The starting design was an antibody Fv directed at an Imm63 family immunity protein from Clostridium.

Target: MKKSAYHYVISEKRQEIKHQVTKNLDELLYSTFKYITFEMACDYEVRNRMEGQDFRRLLFNKQLELINLISEEFSLLLKTEIEVILKKYPFKD

Starting heavy chain (HC) and light chain (LC): VH: EVQLVQSGAEVKKPGESLRISCKGSGYTSTSYWTSWVRQMPGKGLEWMGRIYLDDSVTNYSPSFQGHVTLSADKSISTAYLQWSSLKASDTAIYYCARGDLGSGPFLLSWGQGTLVTVSS VL: DIQMTQSPSSLSASVGDRVTITCRASQSDYGYQNWYQQKPGKAPKLLIYAQSFLQSGVPSRFSGRLSGTDFTLTISSLQPEDFATYYCQQSYFMTTTFGQGTKVEIK

Structure prediction before any mutation:
């Protein structure tokens, strides 16, 4: 009983630690790819400026496209952040 | 209401260290860049560098690389600008500024500025 | 490195005048160009972003335009509150550069 319970506690501790490391890496990767894809989307938008609309339409759409190539989950996270931005700063067309 | 509040004016002697701060309020996220901008007396604006609050990743202007240190404490939404050894030529107003939440390469919100005077 | 050359360094104008300030990048760029206004003893204020977009709360007499490596700030009819120093800025990926500034003074 004590030996079996000790092994169970160690196993749960190891799994918890592994989960925390994986989560921190995902957060780091998301941040990294978010601003890399943002810079790439800025370059794209400047070269492909569509007159008569808010420049952020092409910028955000391109960034979402680029980050989705890396991770669909990251694309969903970014979409949520963009929705927050747009509630405060709606498109101006 | 987005605000950047900087620490108060400083009077220092050459060779002393200094850290000044820039605290953000009214933000819903710490996923943003904070830039530091120097303005020497009677002169123009000079971009010094920026730091991402979430992960402390920094980019320095070549003119300031190795001369100052940027750091952040995201738990209190604060960015720092630091000198290990001040010079008289560091006398200036230092502004912090941030872009929009991940969307703009421009300096939307500005702090009130911190005057640093370095004289013997 | 991208250098920003802003001209003129100063100008004198009367209320109602049309004022044009020019900023030239040293090379082709794919970054965003912005304009800031600064009054004595105050922090800079964003006027124009992403070449030609007007920041919220900025009067429509302010406009920005990009042509090649030249971008301009125009004030169509100068008002008393517009006497200030104006800075262009290029934001390029991980760095940014300001122009030298243009002081707009009362004639």
């Amino acid at each position: 009983m004590k030996k079996s319970a000790y092994h169970y506690v160690i196993s749960e501790k190891r799994q918890e630690i592994k989960h925390q490391v994986t989560k921190n890496l995902d957060e780091l990767l998301y941040s990294t790819f978010k601003y890399i894809t943002f810079e790439m989307a800025c370059d794209y938008e400047v070269r492909n400026r569509m007159e008569g609309q808010d420049f952020r339409r092409l910028l955000f759409n391109k960034q979402l496209e680029l980050i989705n190539l890396i991770s669909e989950e990251f694309s969903l996270l970014l979409k949520t952040e963009i929705e927050v931005i747009l509630k405060k700063y709606p498109f101006k067309d | 209401e987005v605000q950047l509040v900087q620490s108060g004016a400083e009077v220092k002697k050459p060779g002393e260290s200094l850290r000044i701060s820039c605290k953000g309020s009214g933000y819903t996220s710490t996923s943003y860049w904070t830039s530091w901008v120097r303005q020497m007396p009677g002169k123009g604006l000079e971009w010094m560098g920026r730091i991402y609050l979430d992960d402390s990743v920094t980019n320095y202007s070549p003119s300031f690389q190795g001369h100052v240190t940027l750091s952040a404490d995201k738990s209190i939404s604060t960015a720092y600008l630091q000198w290990s050894s001040l010079k008289a030529s560091d006398t200036a107003i230092y502004y912090c500024a941030r872009g929009d939440l991940g969307s703009g390469p421009f300096l939307l919100s500005w702090g009130q500025g911190t005057l640093v005077t370095v004289s013997s | 490195d991208i250098q920003m050359t802003q001209s003129p360094s100063s100008l004198s104008a009367s209320v109602g005048d049309r004022v044009t300030i020019t900023c030239r990048a040293s090379q082709s760029d794919y970054g965003y160009q912005n304009w800031y206004q600064q009054k004595p003893g105050k922090a800079p204020k964003l006027l124009i972003y992403a070449q030609s977009f007007l920041q919220s709360g900025v009067p429509s007499r302010f406009s920005g335009r990009l042509s090649g490596t030249d971008f301009t700030l125009t004030i169509s009819s100068l008002q008393p509150e517009d006497f200030a120093t104006y800075y262009c800025q290029q934001s390029y990926f991980m760095t940014t550069t300001f122009g030298q500034g243009t002081k707009v003074e009362i004639k």

Residues are numbered sequentially along each chain, and those without an HC or LC label belong to the target. All structures and binding effects here were computed and would need confirming by experiment.

The Fv lay across a largely helical surface. HC Trp33 and HC Tyr52 packed on target Tyr35, HC Arg50 formed a salt bridge with Glu39, and LC Phe93 and LC Met94 rested against that same glutamate. LC Tyr32, LC Tyr49, LC Ala50 and LC Phe53 surrounded target Phe55. This design served as the first lead.

## Mutant 1

LC Tyr32, in CDR-L1, packed on target Cys42, Val46 and Phe55 and hydrogen-bonded to Glu45. The substitution Tyr32 to Lys made binding far less likely, by the model, and left no reliable pose. Lysine could in principle pair with the glutamate, but it probably could not replace a broad ring on the hydrophobic patch.

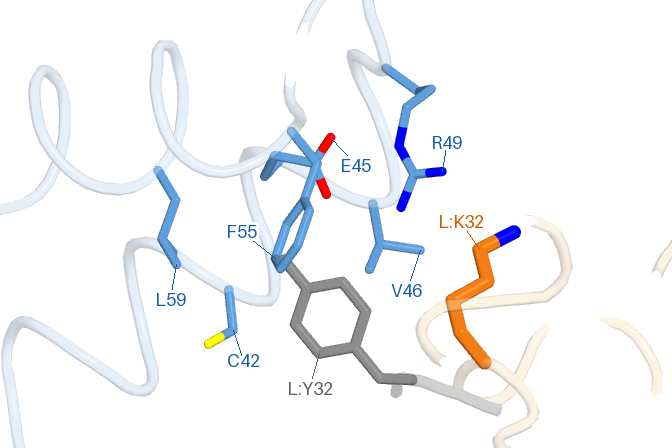
LC Tyr32 to Lys, with the old side chain gray, the new one orange and target residues, including Cys42, Glu45, Val46 and Phe55, blue. Here and below, any dashes link polar atoms that lie close in one sampled model; some don't hold up in repeat predictions, and the text doesn't count them.

## Mutant 2

This mutant combined HC Trp33 to Ser, LC Tyr30 to Gly, LC Phe53 to Tyr and LC Met94 to Gln. The original residues packed, respectively, on target Tyr35, Arg47, Asp54 with Phe55, and Glu39. Predicted affinity fell sharply, and the complex could not be modelled with confidence. Removing two large rings plausibly cost packing, although no substitution was isolated.

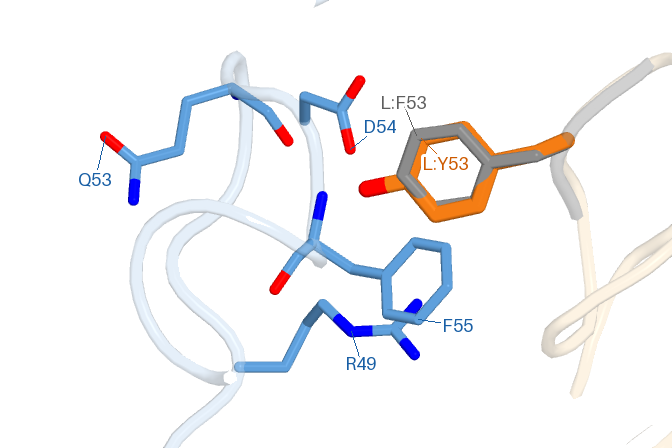
LC Phe53 to Tyr beside target Arg49, Gln53, Asp54 and Phe55.

## Mutant 3

HC Val57 to Ile, HC Leu101 to Lys, HC Pro105 to Phe and LC Ser52 to Ile changed residues that only grazed target Tyr35, Ile85, Phe38 and Arg49, respectively. The mutant was predicted to bind much worse and had no dependable pose. Such light contacts hardly explained the loss, though a charge near Ile85 or the removal of proline from CDR-H3 may have contributed.

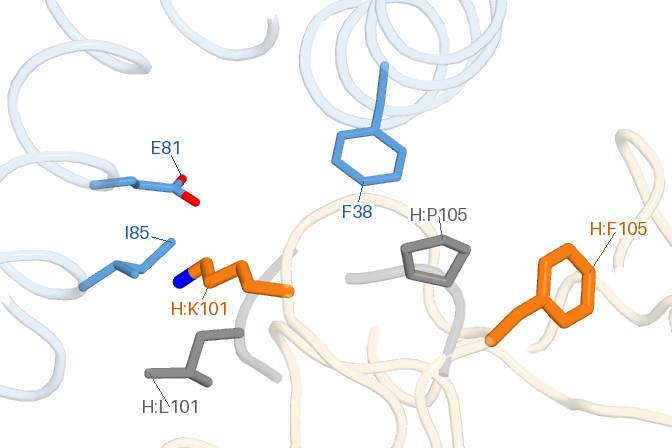
HC Leu101 to Lys and HC Pro105 to Phe near target Phe38, Glu81 and Ile85.

## Mutant 4

HC Ser31 to Met replaced a CDR-H1 residue with no stable contact, and HC Leu101 to Phe replaced a CDR-H3 residue that brushed target Ile85. The mutant was expected to be a stronger binder and became the current lead, so both were carried forward.

The methionine packed on target Glu81 and Val84, while the phenylalanine lay against Lys34, Tyr35, Phe38, Gln63 and Ile85. Both seemed to fill underused space, and a ring suited the aromatic neighbours, but their contributions could not be separated.

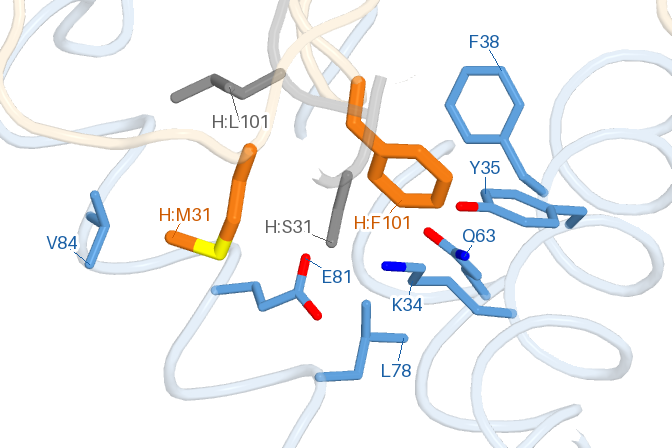
HC Leu101 to Phe and HC Ser31 to Met with target Lys34, Tyr35, Phe38, Glu81 and Val84.

## Mutant 5

The substitutions were HC Asp100 to Glu, LC Gln51 to Ser, LC Ser56 to Glu and LC Phe93 to Ile. The aspartate packed on and hydrogen-bonded to target Tyr89, and the phenylalanine packed on Glu39, also bonding to it through the backbone. The glutamine skimmed Val46 and Arg49, and the serine skimmed Lys92. Predicted affinity dropped far below that of the current lead, with no credible pose. Disturbance at Tyr89 or Glu39 was a possible cause.

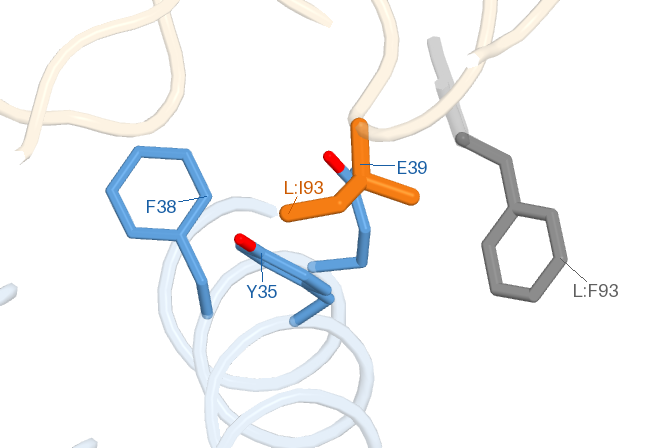
LC Phe93 to Ile near target Tyr35, Phe38 and Glu39.

## Mutant 6

LC Gly31 to Leu altered a residue that just reached target Val46, and LC Tyr32 to Val altered the ring spanning Cys42, Glu45, Val46 and Phe55. By the model, this pair was much less likely to bind, and its placement was uncertain. Valine is hydrophobic but probably too short to cover the patch, and it has no hydroxyl for Glu45. The leucine's share was unknown.

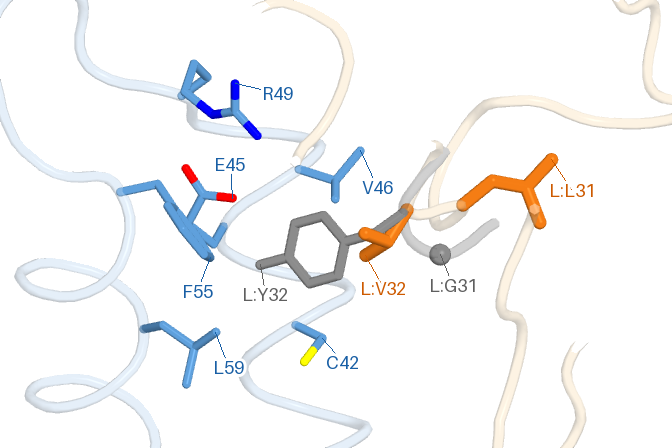
LC Tyr32 to Val and LC Gly31 to Leu with target Cys42, Glu45, Val46 and Phe55.

## Mutant 7

HC Tyr52 to Lys and HC Asp55 to Ser were joined with LC Asp29 to Phe and LC Tyr32 to Gly. HC Tyr52 packed on target Tyr35 and hydrogen-bonded to Glu81, while HC Asp55 bonded to Ser31 and Tyr35. LC Asp29 grazed Arg47, and LC Tyr32 held its patch by Phe55. A far weaker binder was expected, and no reliable pose emerged. Losing the LC tyrosine might have been enough, judging from mutant 1.

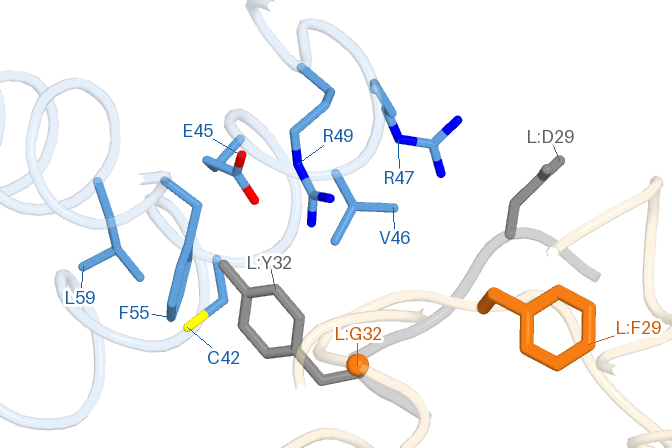
LC Tyr32 to Gly and LC Asp29 to Phe with target Cys42, Glu45, Val46, Arg47 and Phe55.

## Mutant 8

LC Ala50, in CDR-L2, packed on target Phe55 and made a backbone hydrogen bond to Arg49. With Ala50 to Gly alone, predicted affinity fell steeply and the pose became uncertain. The methyl group probably filled a small space against Phe55, and glycine may also have loosened the backbone facing Arg49.

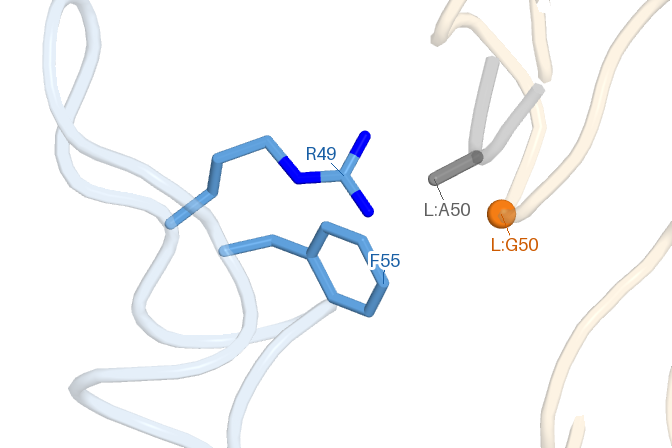
LC Ala50 to Gly beside target Arg49 and Phe55.

## Mutant 9

This mutant carried HC Met31 to Tyr, LC Gly31 to Ala, LC Phe53 to Met and LC Tyr92 to Leu. The methionine had packed on target Glu81 and Val84 and the phenylalanine on Phe55, while the glycine and tyrosine lightly touched Val46 and Glu39, respectively. It was predicted to bind worse than the current lead.

The Fv shifted, leaving HC Tyr31, LC Ala31 and LC Met53 only brushing target Gly52, Phe38 and Asp43, and LC Leu92 without a lasting contact. LC Phe93 lost its backbone bond to Glu39. Trading firm packing for glancing contacts likely accounted for the decline.

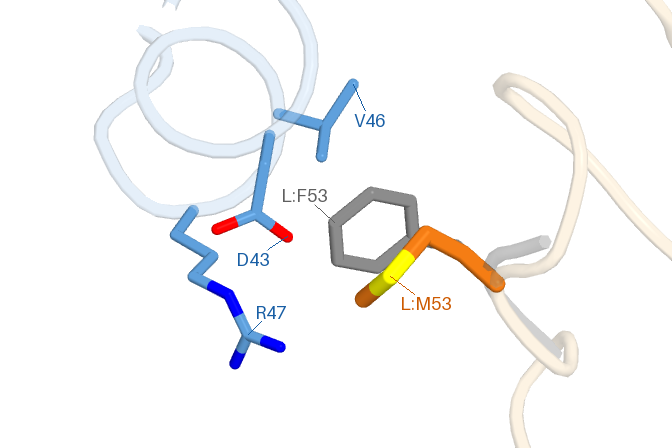
LC Phe53 to Met with target Asp43, Val46 and Arg47.

## Mutant 10

HC Asp55 to Trp replaced a CDR-H2 residue hydrogen-bonded to target Ser31 and Tyr35, and HC Gly104 to Tyr replaced a CDR-H3 residue at the edge of Phe38. Predicted affinity fell.

The tryptophan packed on target Glu27, and the tyrosine on Phe38, Arg56 and Phe60. However, HC Val57 left Tyr35, and HC Phe101 exchanged Phe38 for Tyr89. The added bulk appeared to displace existing contacts.

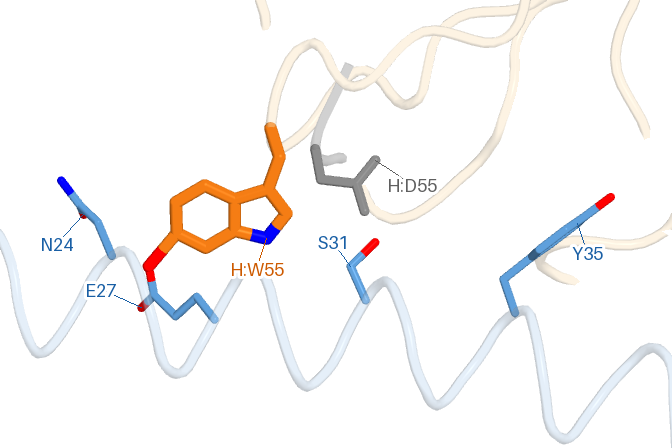
HC Asp55 to Trp near target Asn24, Glu27, Ser31 and Tyr35.

## Mutant 11

HC Gly26, which grazed target Lys88, and LC Ala50, which met Arg49 and Phe55, were changed by Gly26 to Tyr and Ala50 to Ile. The model made this mutant far less likely to bind and could not place it confidently. Isoleucine may have overfilled the space beside Phe55, although the HC substitution could also have mattered.

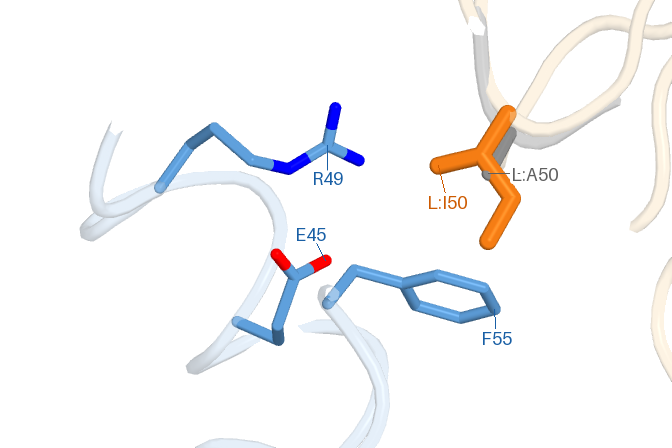
LC Ala50 to Ile with target Glu45, Arg49 and Phe55.

## Mutant 12

Within CDR-H3, HC Asp100 to Asn changed the hydrogen-bonding partner of target Tyr89, and HC Phe106 to Tyr changed a ring that lightly touched Phe55. Binding was predicted to be much worse, with no trustworthy pose. A neutral amide may have been a poorer acceptor for Tyr89, or the extra hydroxyl may have fitted badly near Phe55.

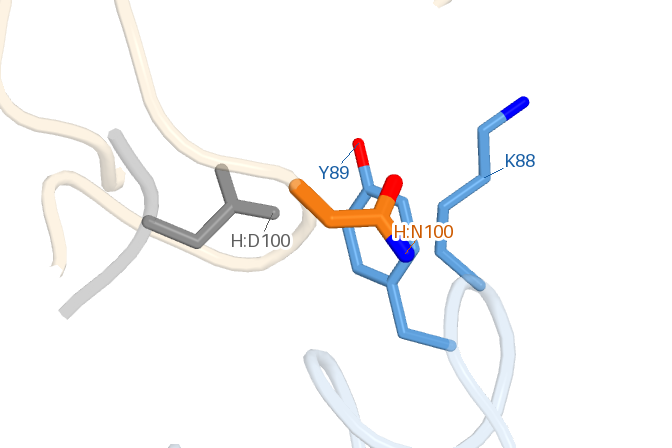
HC Asp100 to Asn beside target Lys88 and Tyr89.

## Mutant 13

HC Ser29 to Phe accompanied LC Gln51 to Tyr, LC Phe53 to Tyr and LC Phe93 to Ile. The serine skimmed target Val84 and the glutamine skimmed Val46 and Arg49. The phenylalanines packed on Phe55 and Glu39, respectively, the latter with a backbone hydrogen bond. The result was expected to be a much weaker binder and lacked a settled pose. It shared LC Ile93 with mutant 5, which cast suspicion on that residue without isolating it.

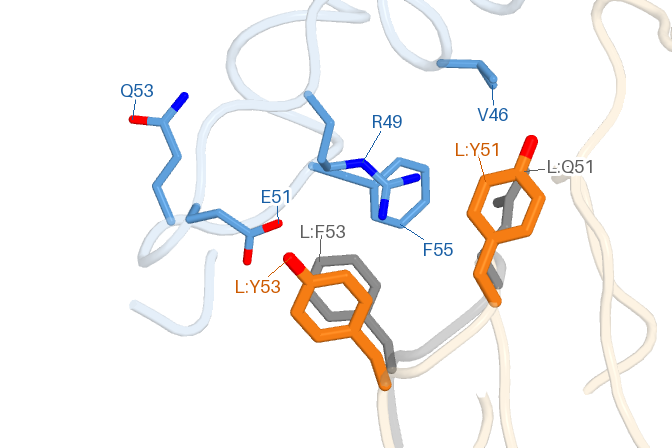
LC Phe53 to Tyr and LC Gln51 to Tyr with target Val46, Arg49, Gln53 and Phe55.

## Mutant 14

HC Phe106 to Trp enlarged the ring at the fringe of target Phe55. This mutant was less likely to bind than the current lead, by the model. The tryptophan did pack on Phe55, but HC Leu108 lost its hold on Tyr89. Together with mutant 12, this suggested that CDR-H3 had little room for anything larger than phenylalanine here.

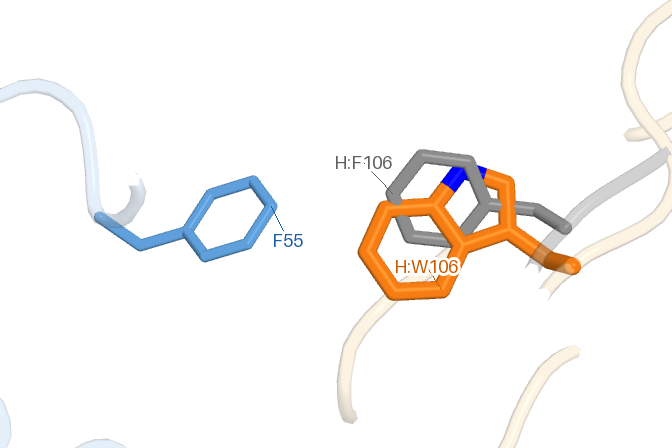
HC Phe106 to Trp beside target Phe55.

## Mutant 15

LC Gly31 to Lys added a long, charged side chain where glycine had only brushed target Val46. Predicted affinity rose, and the mutant became the current lead. The lysine made no persistent target contact, and HC Phe101 lost its packing on Phe38, so the contacts did not explain the gain.

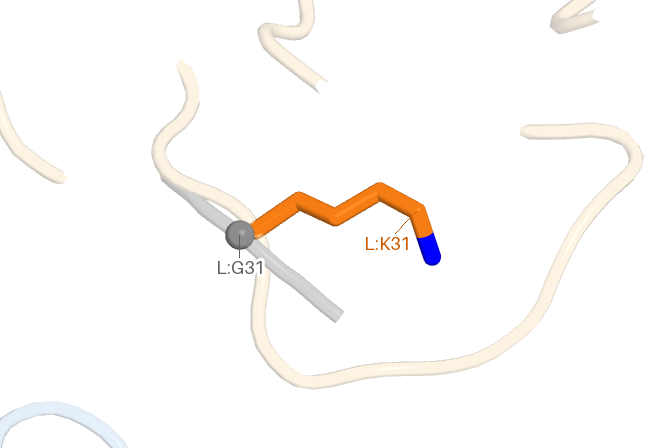
LC Gly31 to Lys, with no target residue close enough to be drawn.

## Mutant 16

The substitutions were HC Asp55 to Ser, HC Ser103 to Arg, LC Tyr30 to Lys and LC Phe53 to Tyr. The aspartate hydrogen-bonded to target Ser31 and Tyr35, and the serine packed on Tyr35. The tyrosine by then had no stable contact, and the phenylalanine packed on Arg49 and Phe55. The mutant was predicted to bind far better, and all four substitutions passed into the current lead.

In a shifted pose, LC Tyr53 kept its packing on target Phe55 and hydrogen-bonded to the backbone of Gln53 and Phe55. HC Arg103 packed on Tyr89, LC Lys30 packed on Arg47, and HC Ser55 grazed Leu28. HC Arg50 regained its salt bridge with Glu39, and HC Tyr52 switched its hydrogen bonding from Glu81 to Ser31. HC Tyr27 left Lys88, and HC Met31 left Glu81.

A hydroxyl seemed well suited to the exposed backbone of the target loop. Yet LC Tyr53 had also appeared in mutants 2 and 13, and HC Ser55 in mutant 7, so the gain could be credited only to the combination.

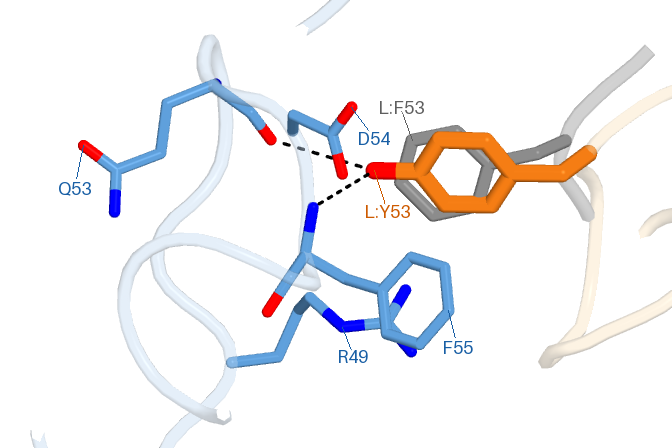
LC Phe53 to Tyr with target Arg49, Gln53, Asp54 and Phe55.

## Mutant 17

HC Ser29 now hydrogen-bonded to target Glu81 and, through its backbone, to Lys34. Ser29 to Phe was expected to give a weaker binder. The ring packed on Val84, and HC Met31, HC Trp33 and HC Val57 gained packing on Lys34, Phe38 and Tyr35, respectively. That apparently did not repay the loss of the serine's bonds and of one from HC Tyr52 to target Ser31.

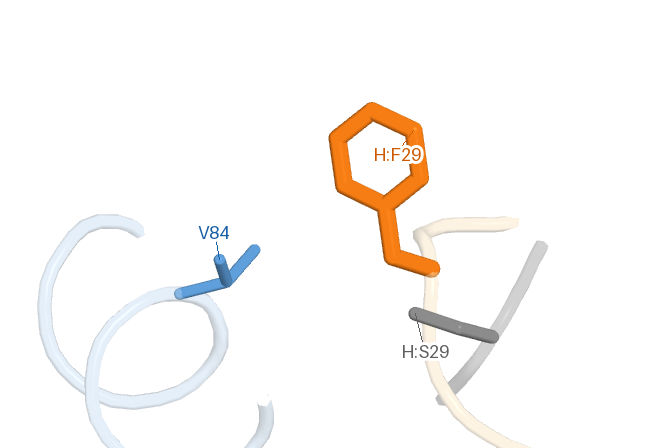
HC Ser29 to Phe beside target Val84.

## Mutant 18

LC Ala50 to Val modestly enlarged the residue that packed on target Phe55 and bonded through its backbone to Arg49. Predicted affinity fell heavily.

Valine still packed on Phe55 but lacked the backbone bond. LC Tyr32 and LC Gln51 gained hydrogen bonds to the Cys42 backbone and Arg49, respectively, whereas HC Phe101, HC Pro105 and HC Phe106 lost packing on Lys34, Phe38 and Phe55. With the glycine and isoleucine results, this pointed to a space sized for alanine.

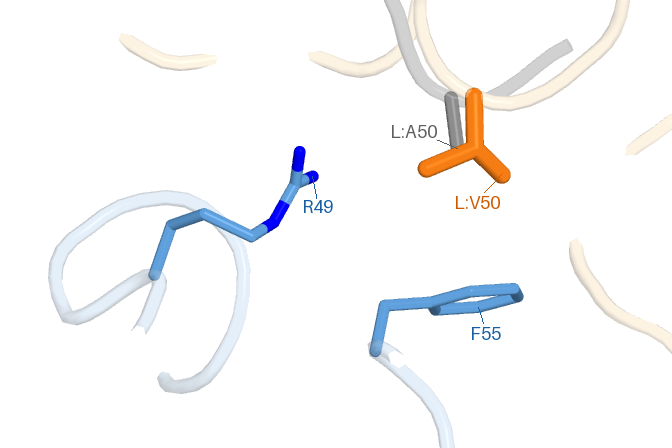
LC Ala50 to Val beside target Arg49 and Phe55.

## The resulting design

Mutant 16 was the best design overall, with a confidently modelled interface and far higher predicted affinity than the start. It carried HC Met31, Ser55, Phe101 and Arg103, and LC Lys30, Lys31 and Tyr53.

Final sequences: VH: EVQLVQSGAEVKKPGESLRISCKGSGYTSTMYWTSWVRQMPGKGLEWMGRIYLDSSVTNYSPSFQGHVTLSADKSISTAYLQWSSLKASDTAIYYCARGDFGRGPFLLSWGQGTLVTVSS VL: DIQMTQSPSSLSASVGDRVTITCRASQSDKKYQNWYQQKPGKAPKLLIYAQSYLQSGVPSRFSGRLSGTDFTLTISSLQPEDFATYYCQQSYFMTTTFGQGTKVEIK

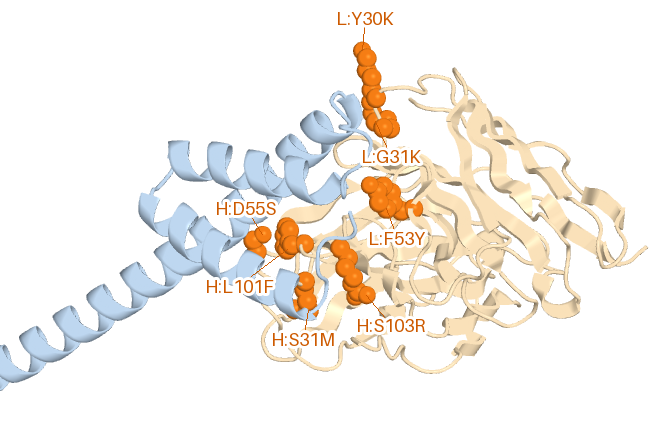
The whole final complex, with the target pale blue, the binder pale orange and side chains that differ from the start as orange spheres.

The predictions favored a close, aromatic enclosure of target Phe55. The firmest evidence was for tyrosine at LC 32, covering the hydrophobic patch while bonding to Glu45, and alanine at LC 50. LC Tyr49, HC Phe106 and LC Tyr53 completed the enclosure, the last also bonding to the target backbone.

Along the helix bearing target Tyr35 and Phe38, the favored design placed rings at HC 32, 33, 52 and 101. Target Glu39 was met by HC Arg50 and LC Phe93, and Glu81 by a small hydrogen-bonding serine at HC 29. Most of these roles rested on modelled contacts or combined substitutions, while lysine at LC 31 helped alone for no visible reason.

The predictions argued against removing the LC 32 ring, shrinking or enlarging LC 50, and adding bulk at HC 29 or HC 106. New packing was generally a poor trade when it displaced the hydrogen bonds and close fits already in place.